User: The target is small ribosomal subunit protein bS6 from Spirochaeta thermophila.

Target sequence: MTSLAISLKMVRQAEKRRKTVRTYELVCVFRSEQELYAQGKQKTVEVLSKHEAQIQKEEDMGERQLAYQIKKQTRGHYYVWVFNAKPEIISKLEHDLKYIPEVLRFLVTRVDTK

Starting antibody Fv: VH: EVQLVQSGAEVKKPGESLKISCKGSGYDFDFYRIGWVRQMPGKGLEWMGIIFIFFDVARYSPSFQGQVTISADKSISTAYLQWSSLKASDTAMYYCARGLGYWSVLGFWGQGTLVTVSS VL: DIVMTQSPDSLAVSLGERATINCKSSQSYLSSSSSKNNAAWYQQKPGQPPKLLIYWTDERASGVPDRFSGSGSGTDFTLTISSLQAEDVAVYYCQQSYRNTLTFGQGTKVEIK

Computed backbone of the complex, before any changes:
């Protein structure tokens, strides 16, 4: 199982893809070491900015034990961004996040309105 | 359509164990969170905890930490709420609910499971 | 350690009149750079599960009639039903979240006068 999140399923309606900004949630699990956590957050904000994602809210969810090791780590620091973006940039965002070493895992989910 | 179907009502005695279920359908089960909410007879809503299914991590309200276990089985799209030893004060309606994709907002609700614990 | 306090505990309103429910949190939770608080409102009718009405302070959930609106900031949040209908008889709960903790208000019962 790859560590990449699958978020493209949220982009199912072609008409919505063409016109509208959607709300998404990004959950990141960062390296928990203070400097690496700070670097991971900074790099993630840069990726969001690069793709013109408009951050609406962010929450530090704290450090915790991982359910299983990820990249030889047993702990991670969870952080959440809620952002607005066009659906077509999500796959590009995910590609960039994959290559941030300080990001252990991530998940992008579209916020449902139903 | 998103649906959450909960297991049926339970009548138990103090000291017995119990595991109730919440089966999700109509969406990608692993990508969304499932929360549990208690409603005691004639009382308001109480958040018990949530499971981040994708990360396999449960978080609990301080009032319920150590009192219950929240888990999930991805292979059958089912979340669980479990007691190792029930008390009469556990008599309540229990709801599961799915987040909108934003963990703190419970957009889709199961029908509820009534648990009655009496001697 | 957030306490959400709703007022009033119960409210009787004539059909077609405005109903207003207030919710106050014990602390202001603006720890992020967001422009809106994460406050939500739920409706619960007898024998039914809760239903989401409003999230993000003022966003209506899908299928929720326009007569329901939310507002507020900081510690003070309001749900307004602009023209009460018979089917709006229910208990209403506010909810706020911060750092993985969700807290519900105690509920407000709305009745027809």
């Amino acid at each position: 199982m790859t560590s990449l999140a699958i978020s493209l399923k949220m982009v199912r309606q072609a008409e919505k893809r063409r016109k509208t900004v959607r709300t998404y949630e990004l959950v990141c699990v960062f390296r928990s070491e203070q400097e690496l956590y700070a670097q991971g957050k900074q790099k993630t904000v840069e990726v969001l900015s690069k793709h013109e994602a408009q951050i609406q809210k962010e929450e530090d969810m704290g450090e915790r034990q991982l359910a299983y090791q990820i990249k030889k780590q047993t702990r991670g620091h969870y952080y959440v961004w809620v952002f607005n973006a066009k659906p077509e940039i999500i796959s590009k965002l995910e590609h960039d996040l994959k290559y941030i070493p300080e990001v252990l895992r991530f998940l992008v989910t579209r916020v449902d309105t139903k | 359509e998103v649906q959450l179907v909960q297991s049926g009502a339970e009548v138990k005695k103090p000291g017995e164990s119990l595991k109730i279920s919440c089966k999700g359908s109509g969406y990608d089960f692993d990508f969304y969170r499932i929360g549990w909410v208690r409603q005691m007879p004639g009382k308001g809503l109480e958040w018990m905890g949530i499971i981040f299914i994708f990360f396999d991590v449960a978080r609990y309200s301080p009032s319920f930490q150590g009192q219950v276990t929240i888990s999930a089985d991805k292979s059958i799209s089912t979340a669980y709420l479990q007691w190792s030893s029930l008390k009469a004060s556990d008599t309540a309606m229990y709801y599961c609910a799915r987040g909108l994709g934003y963990w703190s907002v419970l957009g889709f609700w199961g029908q509820g499971t009534l648990v009655t614990v009496s001697s | 350690d957030i306490v959400m306090t709703q007022s009033p505990d119960s409210l009787a309103v004539s059909l077609g009149e405005r109903a207003t429910i207030n919710c106050k949190s014990s602390q202001s939770y603006l720890s992020s750079s967001s422009s809106k608080n994460n406050a939500a409102w739920y409706q619960q009718k007898p024998g039914q599960p809760p239903k989401l009405l409003i999230y993000w302070t003022d966003e209506r959930a899908s299928g929720v009639p326009d007569r329901f609106s939310g507002s507020g900031s900081g510690t003070d949040f309001t749900l307004t039903i602009s023209s009460l209908q018979a089917e709006d008889v229910a208990v209403y709960y506010c909810q706020q979240s911060y750092r993985n903790t969700l807290t519900f208000g105690q509920g407000t019962k709305v009745e027809i006068k």

Advisor: Every structure and every change in binding here is predicted, not measured.

User: Numbering each chain sequentially, is binding tighter or looser after heavy p.Tyr102Asn + light p.Ser34Thr?

Advisor: Looser, by prediction, so the starting design remains the template. Heavy Tyr102, in CDR-H3, lies against the target's Lys57, Val82 and Val111, and light Ser34 also meets Lys57. The variant has no reliable modelled pose, so its contacts are unknown. A small polar asparagine may be a poor cover for two valines.

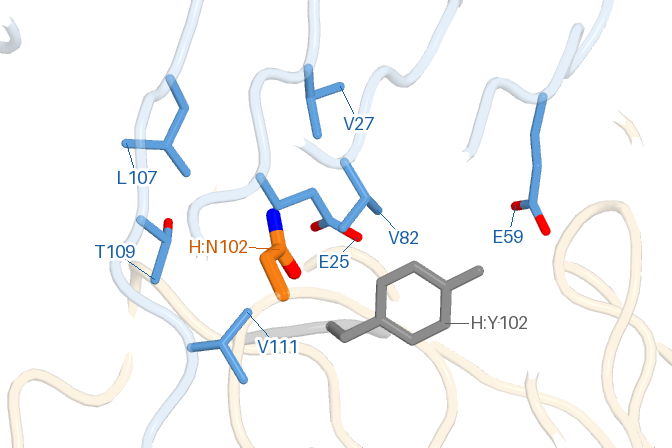
Heavy p.Tyr102Asn near target Lys-free strand residues Glu25, Val82 and Val111, with the old side chain gray, the new one orange and the target blue. Dashes in these pictures mark polar contacts in a single prediction; only those that persist from model to model count as bonds in the text.

User: What happens to binding with heavy p.Phe31Lys + p.Tyr102Ile?

Advisor: It likely goes up, and this variant becomes the template. Heavy Lys31, in CDR-H1, touches the target's Leu107 as phenylalanine did. Heavy Ile102 keeps target Val111 but leaves Lys57 and Val82, and light Asn38 also leaves Lys57. These contacts don't explain the gain, though they suggest that neither position needs a ring.

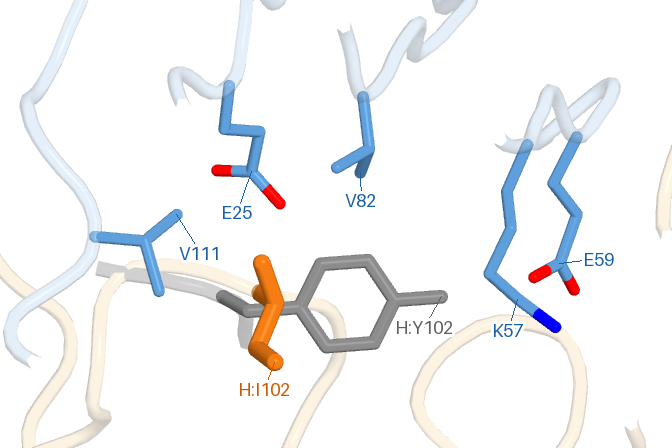
Heavy p.Tyr102Ile beside target Lys57, Val82 and Val111.

User: Would you expect heavy p.Phe55His + p.Val57Ile + light p.Ala61Val to help engage the target?

Advisor: No, it should hinder engagement severely. Heavy Phe55, in CDR-H2, covers the target's Val27, Val29, Tyr78 and Leu107, while histidine retains only Val27 and Tyr78. Heavy Ile57 adds target Tyr78 to its Arg64 contact, and light Val61 just grazes Thr113. The likeliest cost is putting a smaller, more polar ring on a hydrophobic patch.

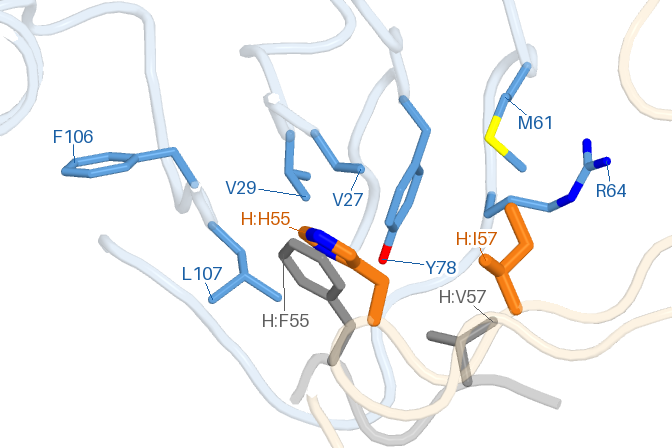
Heavy p.Phe55His + p.Val57Ile with target Val27, Val29, Arg64, Tyr78 and Leu107.

User: Verdict on heavy p.Phe54Leu + light p.Ser33Leu?

Advisor: Strongly detrimental in the prediction. Heavy Phe54 rests on the target's Arg105 and Leu107 and hydrogen-bonds to Arg105 through its backbone; leucine keeps only Leu107. Light Leu33, in CDR-L1, still touches target Glu58 but lacks serine's hydroxyl to bond with it. Heavy Tyr32 also comes off target Thr109. Either mutation could be responsible.

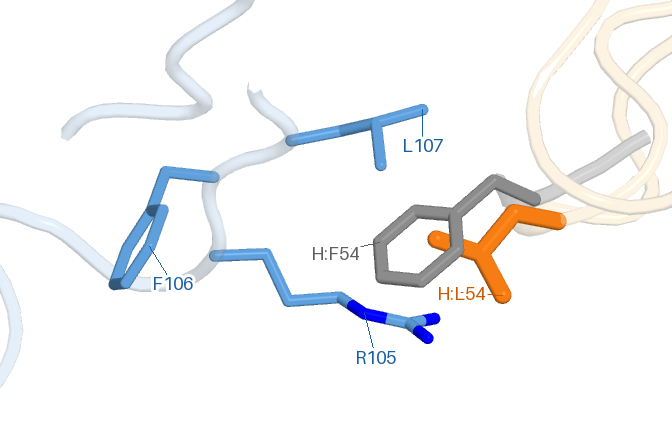
Heavy p.Phe54Leu beside target Arg105 and Leu107.

User: Should heavy p.Arg98Ser + p.Phe108Ile + light p.Ser33Gln go into affinity maturation?

Advisor: No; the set is predicted to undermine binding. Heavy Arg98 forms a salt bridge with the target's Asp112, and heavy Phe108 leans on the same residue. Neither replacement holds a steady contact, and light Gln33 loses the hydrogen bond to target Glu58. A new contact between light Trp56 and target Thr23 apparently cannot compensate.

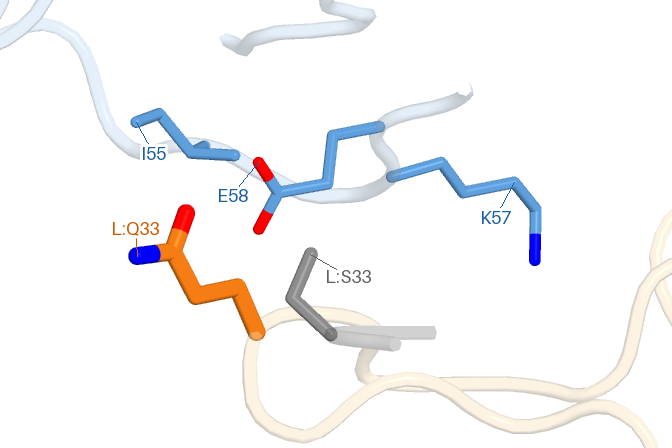
Light p.Ser33Gln near target Lys57 and Glu58.

User: Tighter or looser after light p.Ser33Tyr + p.Tyr55Ser?

Advisor: Looser, as modelled. Light Tyr33 spreads across the target's Ile55, Gln56 and Glu58 but forfeits the Glu58 hydrogen bond. Light Tyr55, a framework residue, rests against target Thr113, which serine no longer reaches. Extra surface at one site seems not to repay these losses.

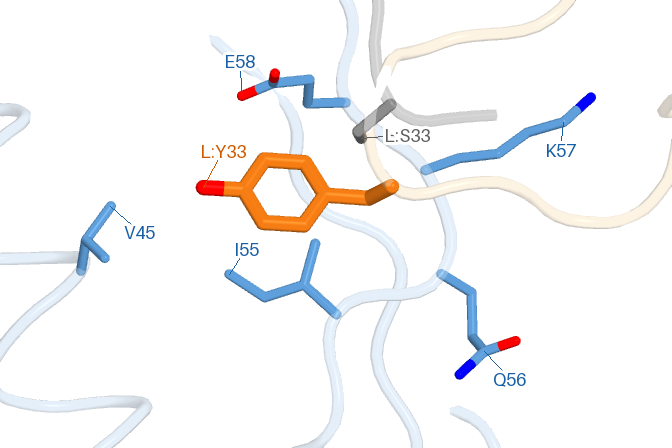
Light p.Ser33Tyr alongside target Ile55, Gln56 and Glu58.

User: What happens to binding in the heavy p.Phe55Gly + light p.Ser31Asp variant?

Advisor: It likely drops sharply. No dependable pose emerges, so only the old contacts offer clues. Glycine removes the ring that covers the target's Val27, Val29, Tyr78 and Leu107. Light Ser31 only brushes target Glu58, but an aspartate there could repel it.

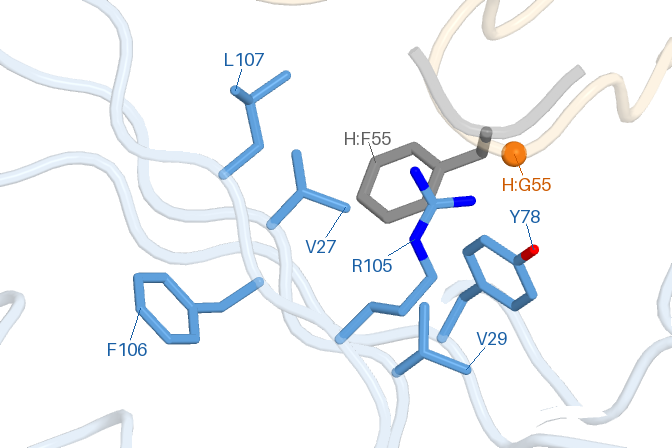
Heavy p.Phe55Gly with target Val27, Val29, Tyr78 and Leu107.

User: Would heavy p.Tyr32Thr + p.Trp103Asp + light p.Asn37Tyr help engagement?

Advisor: No, it should hinder it greatly. Heavy Trp103 contacts the target's Lys57, Glu59 and Val80, with a backbone hydrogen bond to Glu25; aspartate loses all this and puts negative charge beside Glu59. Heavy Thr32 gives up tyrosine's hold on target Thr109 and the Arg110 backbone, and heavy Leu100 detaches from Asp112. Light Tyr37 settles against target Lys57, probably too little to offset so much.

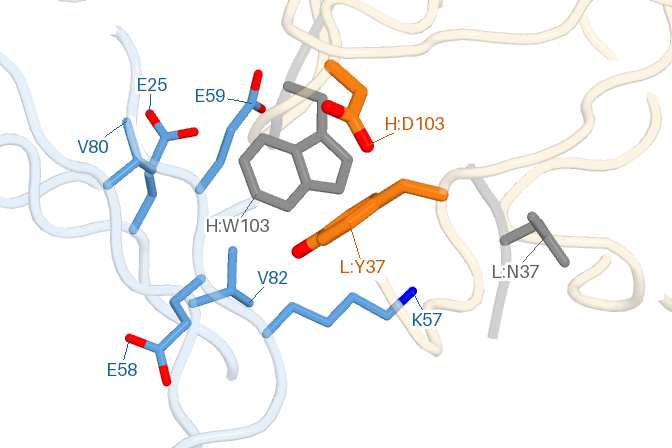
Heavy p.Trp103Asp + light p.Asn37Tyr near target Glu25, Lys57, Glu59 and Val80.

User: Verdict on heavy p.Gly101Trp + light p.Ser33Asp?

Advisor: Predicted to be very detrimental. Heavy Gly101 skims the target's Glu25, Thr109 and Val111. Tryptophan presses on Glu25 and Val111 while heavy Ile102 loses Val111, which suggests crowding of the loop. Light Asp33 also replaces the hydrogen bond to target Glu58 with a pairing of like charges.

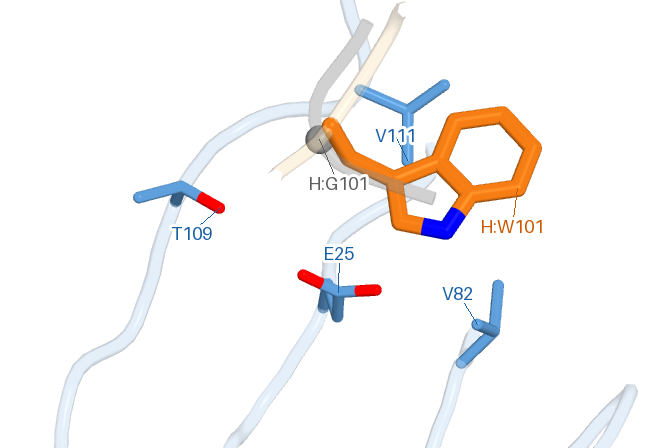
Heavy p.Gly101Trp among target Glu25, Thr109 and Val111.

User: Should heavy p.Val57Asp + p.Arg59Lys go into affinity maturation?

Advisor: Yes; the pair is predicted to boost binding and becomes the template. In CDR-H2, heavy Val57 merely touches the target's Arg64, whereas aspartate forms a salt bridge with it. Heavy Lys59 loses arginine's packing and hydrogen bond at target Met61 and remains a positive charge near Arg64. The new charge pair is the more plausible source of the gain.

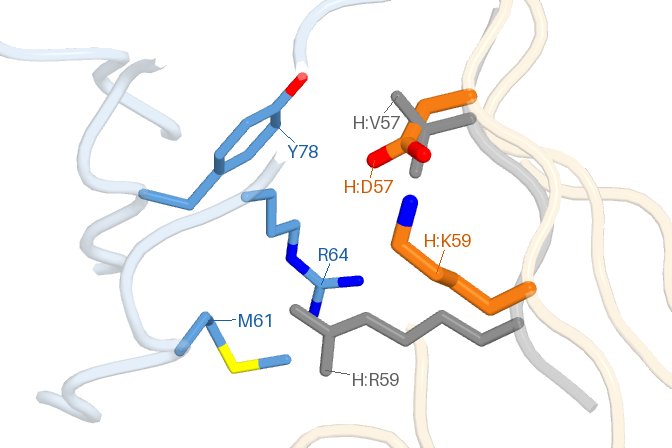
Heavy p.Val57Asp + p.Arg59Lys beside target Met61 and Arg64.

User: Tighter or looser after heavy p.Phe52Ala + light p.Lys36His + p.Tyr55Trp?

Advisor: Neither, really, in the prediction, so the template stands. Heavy Ala52 loses phenylalanine's contact with the target's Val27. Light His36 touches target Lys57 in place of a backbone hydrogen bond, and light Trp55 meets Thr113 as tyrosine did. Heavy Ile102 gains a backbone bond to target Glu25. Heavy Phe52 looks dispensable, unless gains mask its loss.

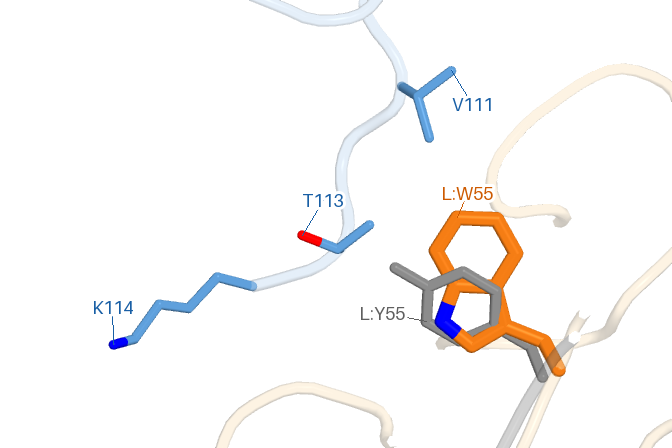
Light p.Tyr55Trp near target Val111, Thr113 and Lys114.

User: What happens to binding with heavy p.Phe54Leu + p.Asp56Val?

Advisor: It likely goes down. Heavy Leu54 again keeps the target's Leu107 and loses both interactions with Arg105. Heavy Asp56 sits against target Ala67, while valine only grazes Ala67 and Tyr68. Heavy Asp57 gains a hydrogen bond to target Tyr78, but two setbacks with leucine point toward the missing ring, which may suit arginine's flat, charged end.

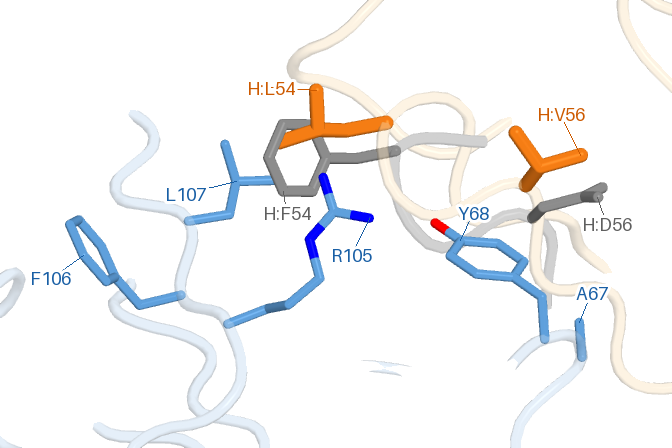
Heavy p.Phe54Leu + p.Asp56Val with target Ala67, Tyr68, Arg105 and Leu107.

User: Would you expect heavy p.Phe54Gly + light p.Asn38Ser to help?

Advisor: No, it should hinder engagement. Heavy Gly54 preserves the backbone hydrogen bond to the target's Arg105 but has no side chain to cover Arg105 or Leu107. Light Ser38 loses asparagine's hydrogen bond to target Glu59, and heavy Lys31, heavy Asp56 and light Lys36 shed contacts too. The backbone bond alone seems insufficient, though the light mutation clouds that reading.

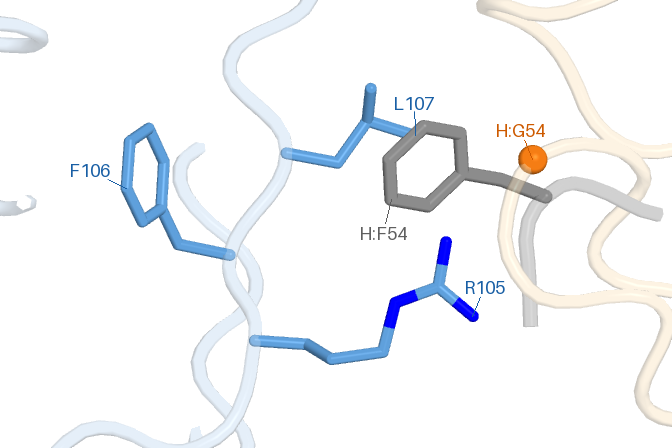
Heavy p.Phe54Gly beside target Arg105 and Leu107.

User: Verdict on heavy p.Phe55Tyr + light p.Asn38Lys?

Advisor: Detrimental, as computed. Heavy Tyr55 keeps most of phenylalanine's contacts and hydrogen-bonds to the target's Val27 backbone, but loses Leu107. Light Lys38 turns a hydrogen bond with target Glu59 into a salt bridge, while light Lys36 loses its bond to Lys57. The new polar links may not repay the cost of burying polar groups. Like histidine, tyrosine gives up Leu107, which may matter.

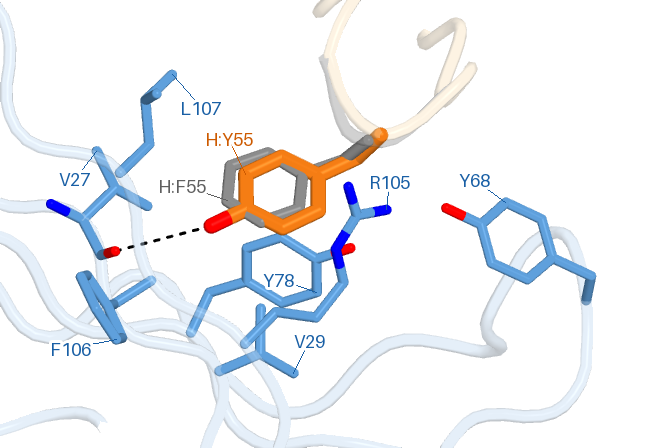
Heavy p.Phe55Tyr among target Val27, Val29, Tyr78, Arg105 and Leu107.

User: Should heavy p.Leu100Phe + light p.Ser32Lys + p.Tyr55Thr go into affinity maturation?

Advisor: No; they are expected to undermine binding. Heavy Leu100 nestles against the target's Asp112 and Thr113, with a backbone-to-backbone hydrogen bond to Asp112. Phenylalanine loses that bond and makes only glancing contact, perhaps because it is too bulky. Light Thr55 lets go of target Thr113. Light Lys32, where serine had no steady contact, reaches target Glu58 but approaches the like-charged Lys41.

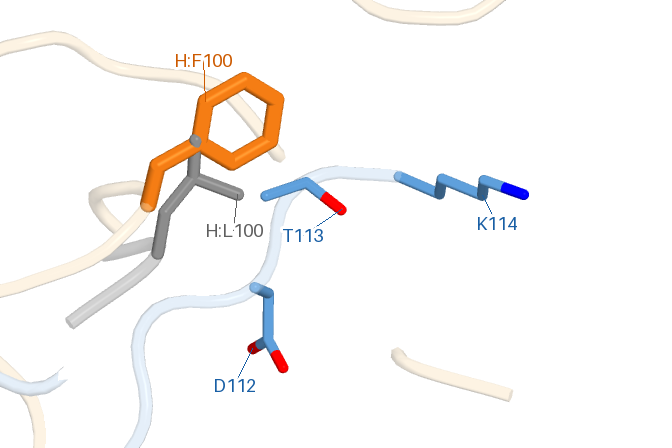
Heavy p.Leu100Phe near target Asp112, Thr113 and Lys114.

User: Tighter or looser after heavy p.Arg33Ser + p.Lys59Arg + p.Leu100Val?

Advisor: Tighter, by prediction, making this the new template. Heavy Ser33 gives up the salt bridge to the target's Glu25, but heavy Ile102 now touches Glu25 and bonds to it through its backbone, leaving Val111. Heavy Val100 keeps the backbone bond to target Asp112 and fits against Val111 and Thr113, while heavy Arg98 adds a bond to the Asp112 backbone. The restored heavy Arg59 leans on target Arg64 despite their like charges. Smaller side chains may let CDR-H3 seat better, though no mutation earns the credit alone.

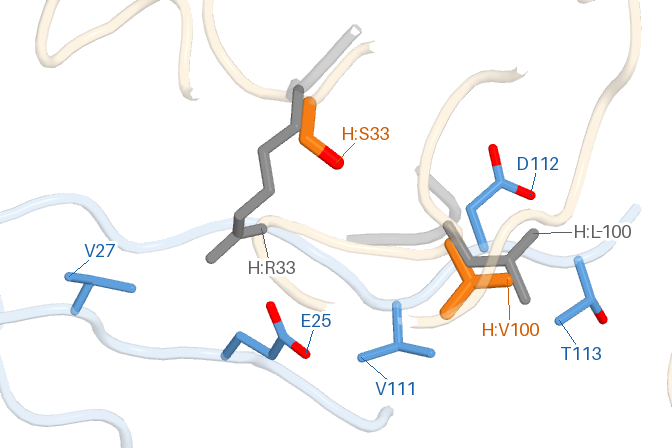
Heavy p.Leu100Val + p.Arg33Ser with target Glu25, Val111, Asp112 and Thr113.

User: What happens to binding with heavy p.Trp103Phe + light p.Ser35Thr + p.Asn100Gly?

Advisor: It likely stays put, and so does the template. Heavy Phe103 retains tryptophan's backbone bond to the target's Glu25 and its Met61 contact, adding Val27 and Val80. Light positions 35 and 100 only skim the target before and after, near Gln56 and Met61 respectively. Either aromatic ring seems to serve at heavy 103.

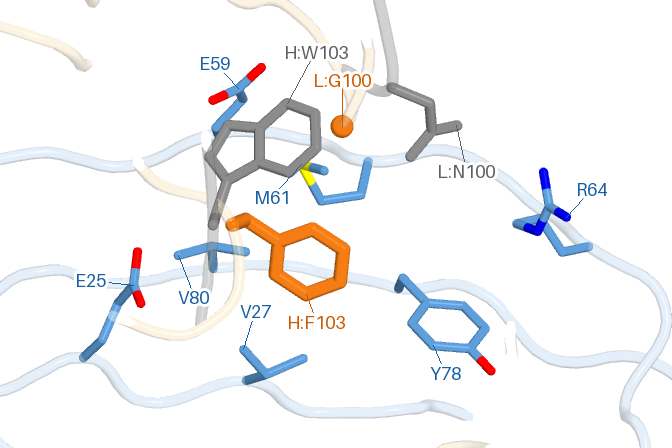
Heavy p.Trp103Phe + light p.Asn100Gly near target Glu25, Val27, Met61 and Val80.

User: Which design comes out best overall?

Advisor: The one carrying heavy p.Phe31Lys + p.Arg33Ser + p.Val57Asp + p.Leu100Val + p.Tyr102Ile, with the light chain unchanged. It is predicted to bind far better than the start, with a confidently modelled interface.

Final sequence: VH: EVQLVQSGAEVKKPGESLKISCKGSGYDFDKYSIGWVRQMPGKGLEWMGIIFIFFDDARYSPSFQGQVTISADKSISTAYLQWSSLKASDTAMYYCARGVGIWSVLGFWGQGTLVTVSS VL: DIVMTQSPDSLAVSLGERATINCKSSQSYLSSSSSKNNAAWYQQKPGQPPKLLIYWTDERASGVPDRFSGSGSGTDFTLTISSLQAEDVAVYYCQQSYRNTLTFGQGTKVEIK

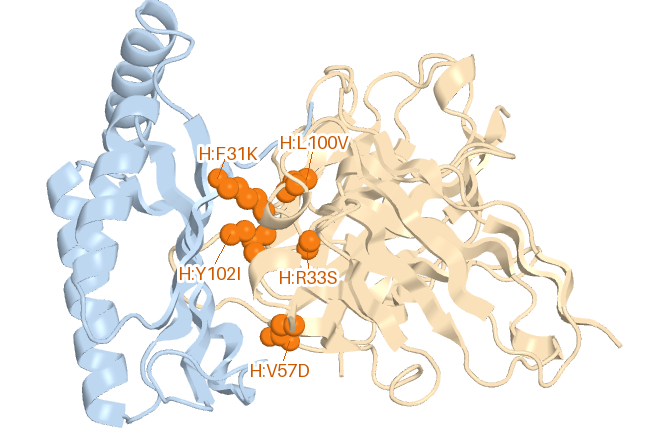
The whole final complex, target pale blue and binder pale orange, with side chains that differ from the start as orange spheres.

User: What does this target want from a binder?

Advisor: The predictions favor phenylalanine at heavy 54 and 55, covering the target's Val27, Val29, Tyr78, Arg105 and Leu107, and aspartate at heavy 57 opposite Arg64. In CDR-H3 they favor Arg98 and Phe108 at target Asp112, compact Val100 and Ile102 with backbone bonds to Asp112 and Glu25, glycine at 101 and an aromatic at 103. Heavy Tyr32 holds target Thr109 and Arg110, while the heavy Arg33 salt bridge appears expendable. On the light chain, they favor small polar Ser33 and Asn38 near target Glu58 and Glu59, and an aromatic at 55 against Thr113.

They disfavor shrinking or adding polarity to the heavy 54 and 55 rings, bulk at heavy 100 or 101, and acidic side chains facing target Glu58 or Glu59. Every variant combines mutations, so each preference for a single position remains an inference.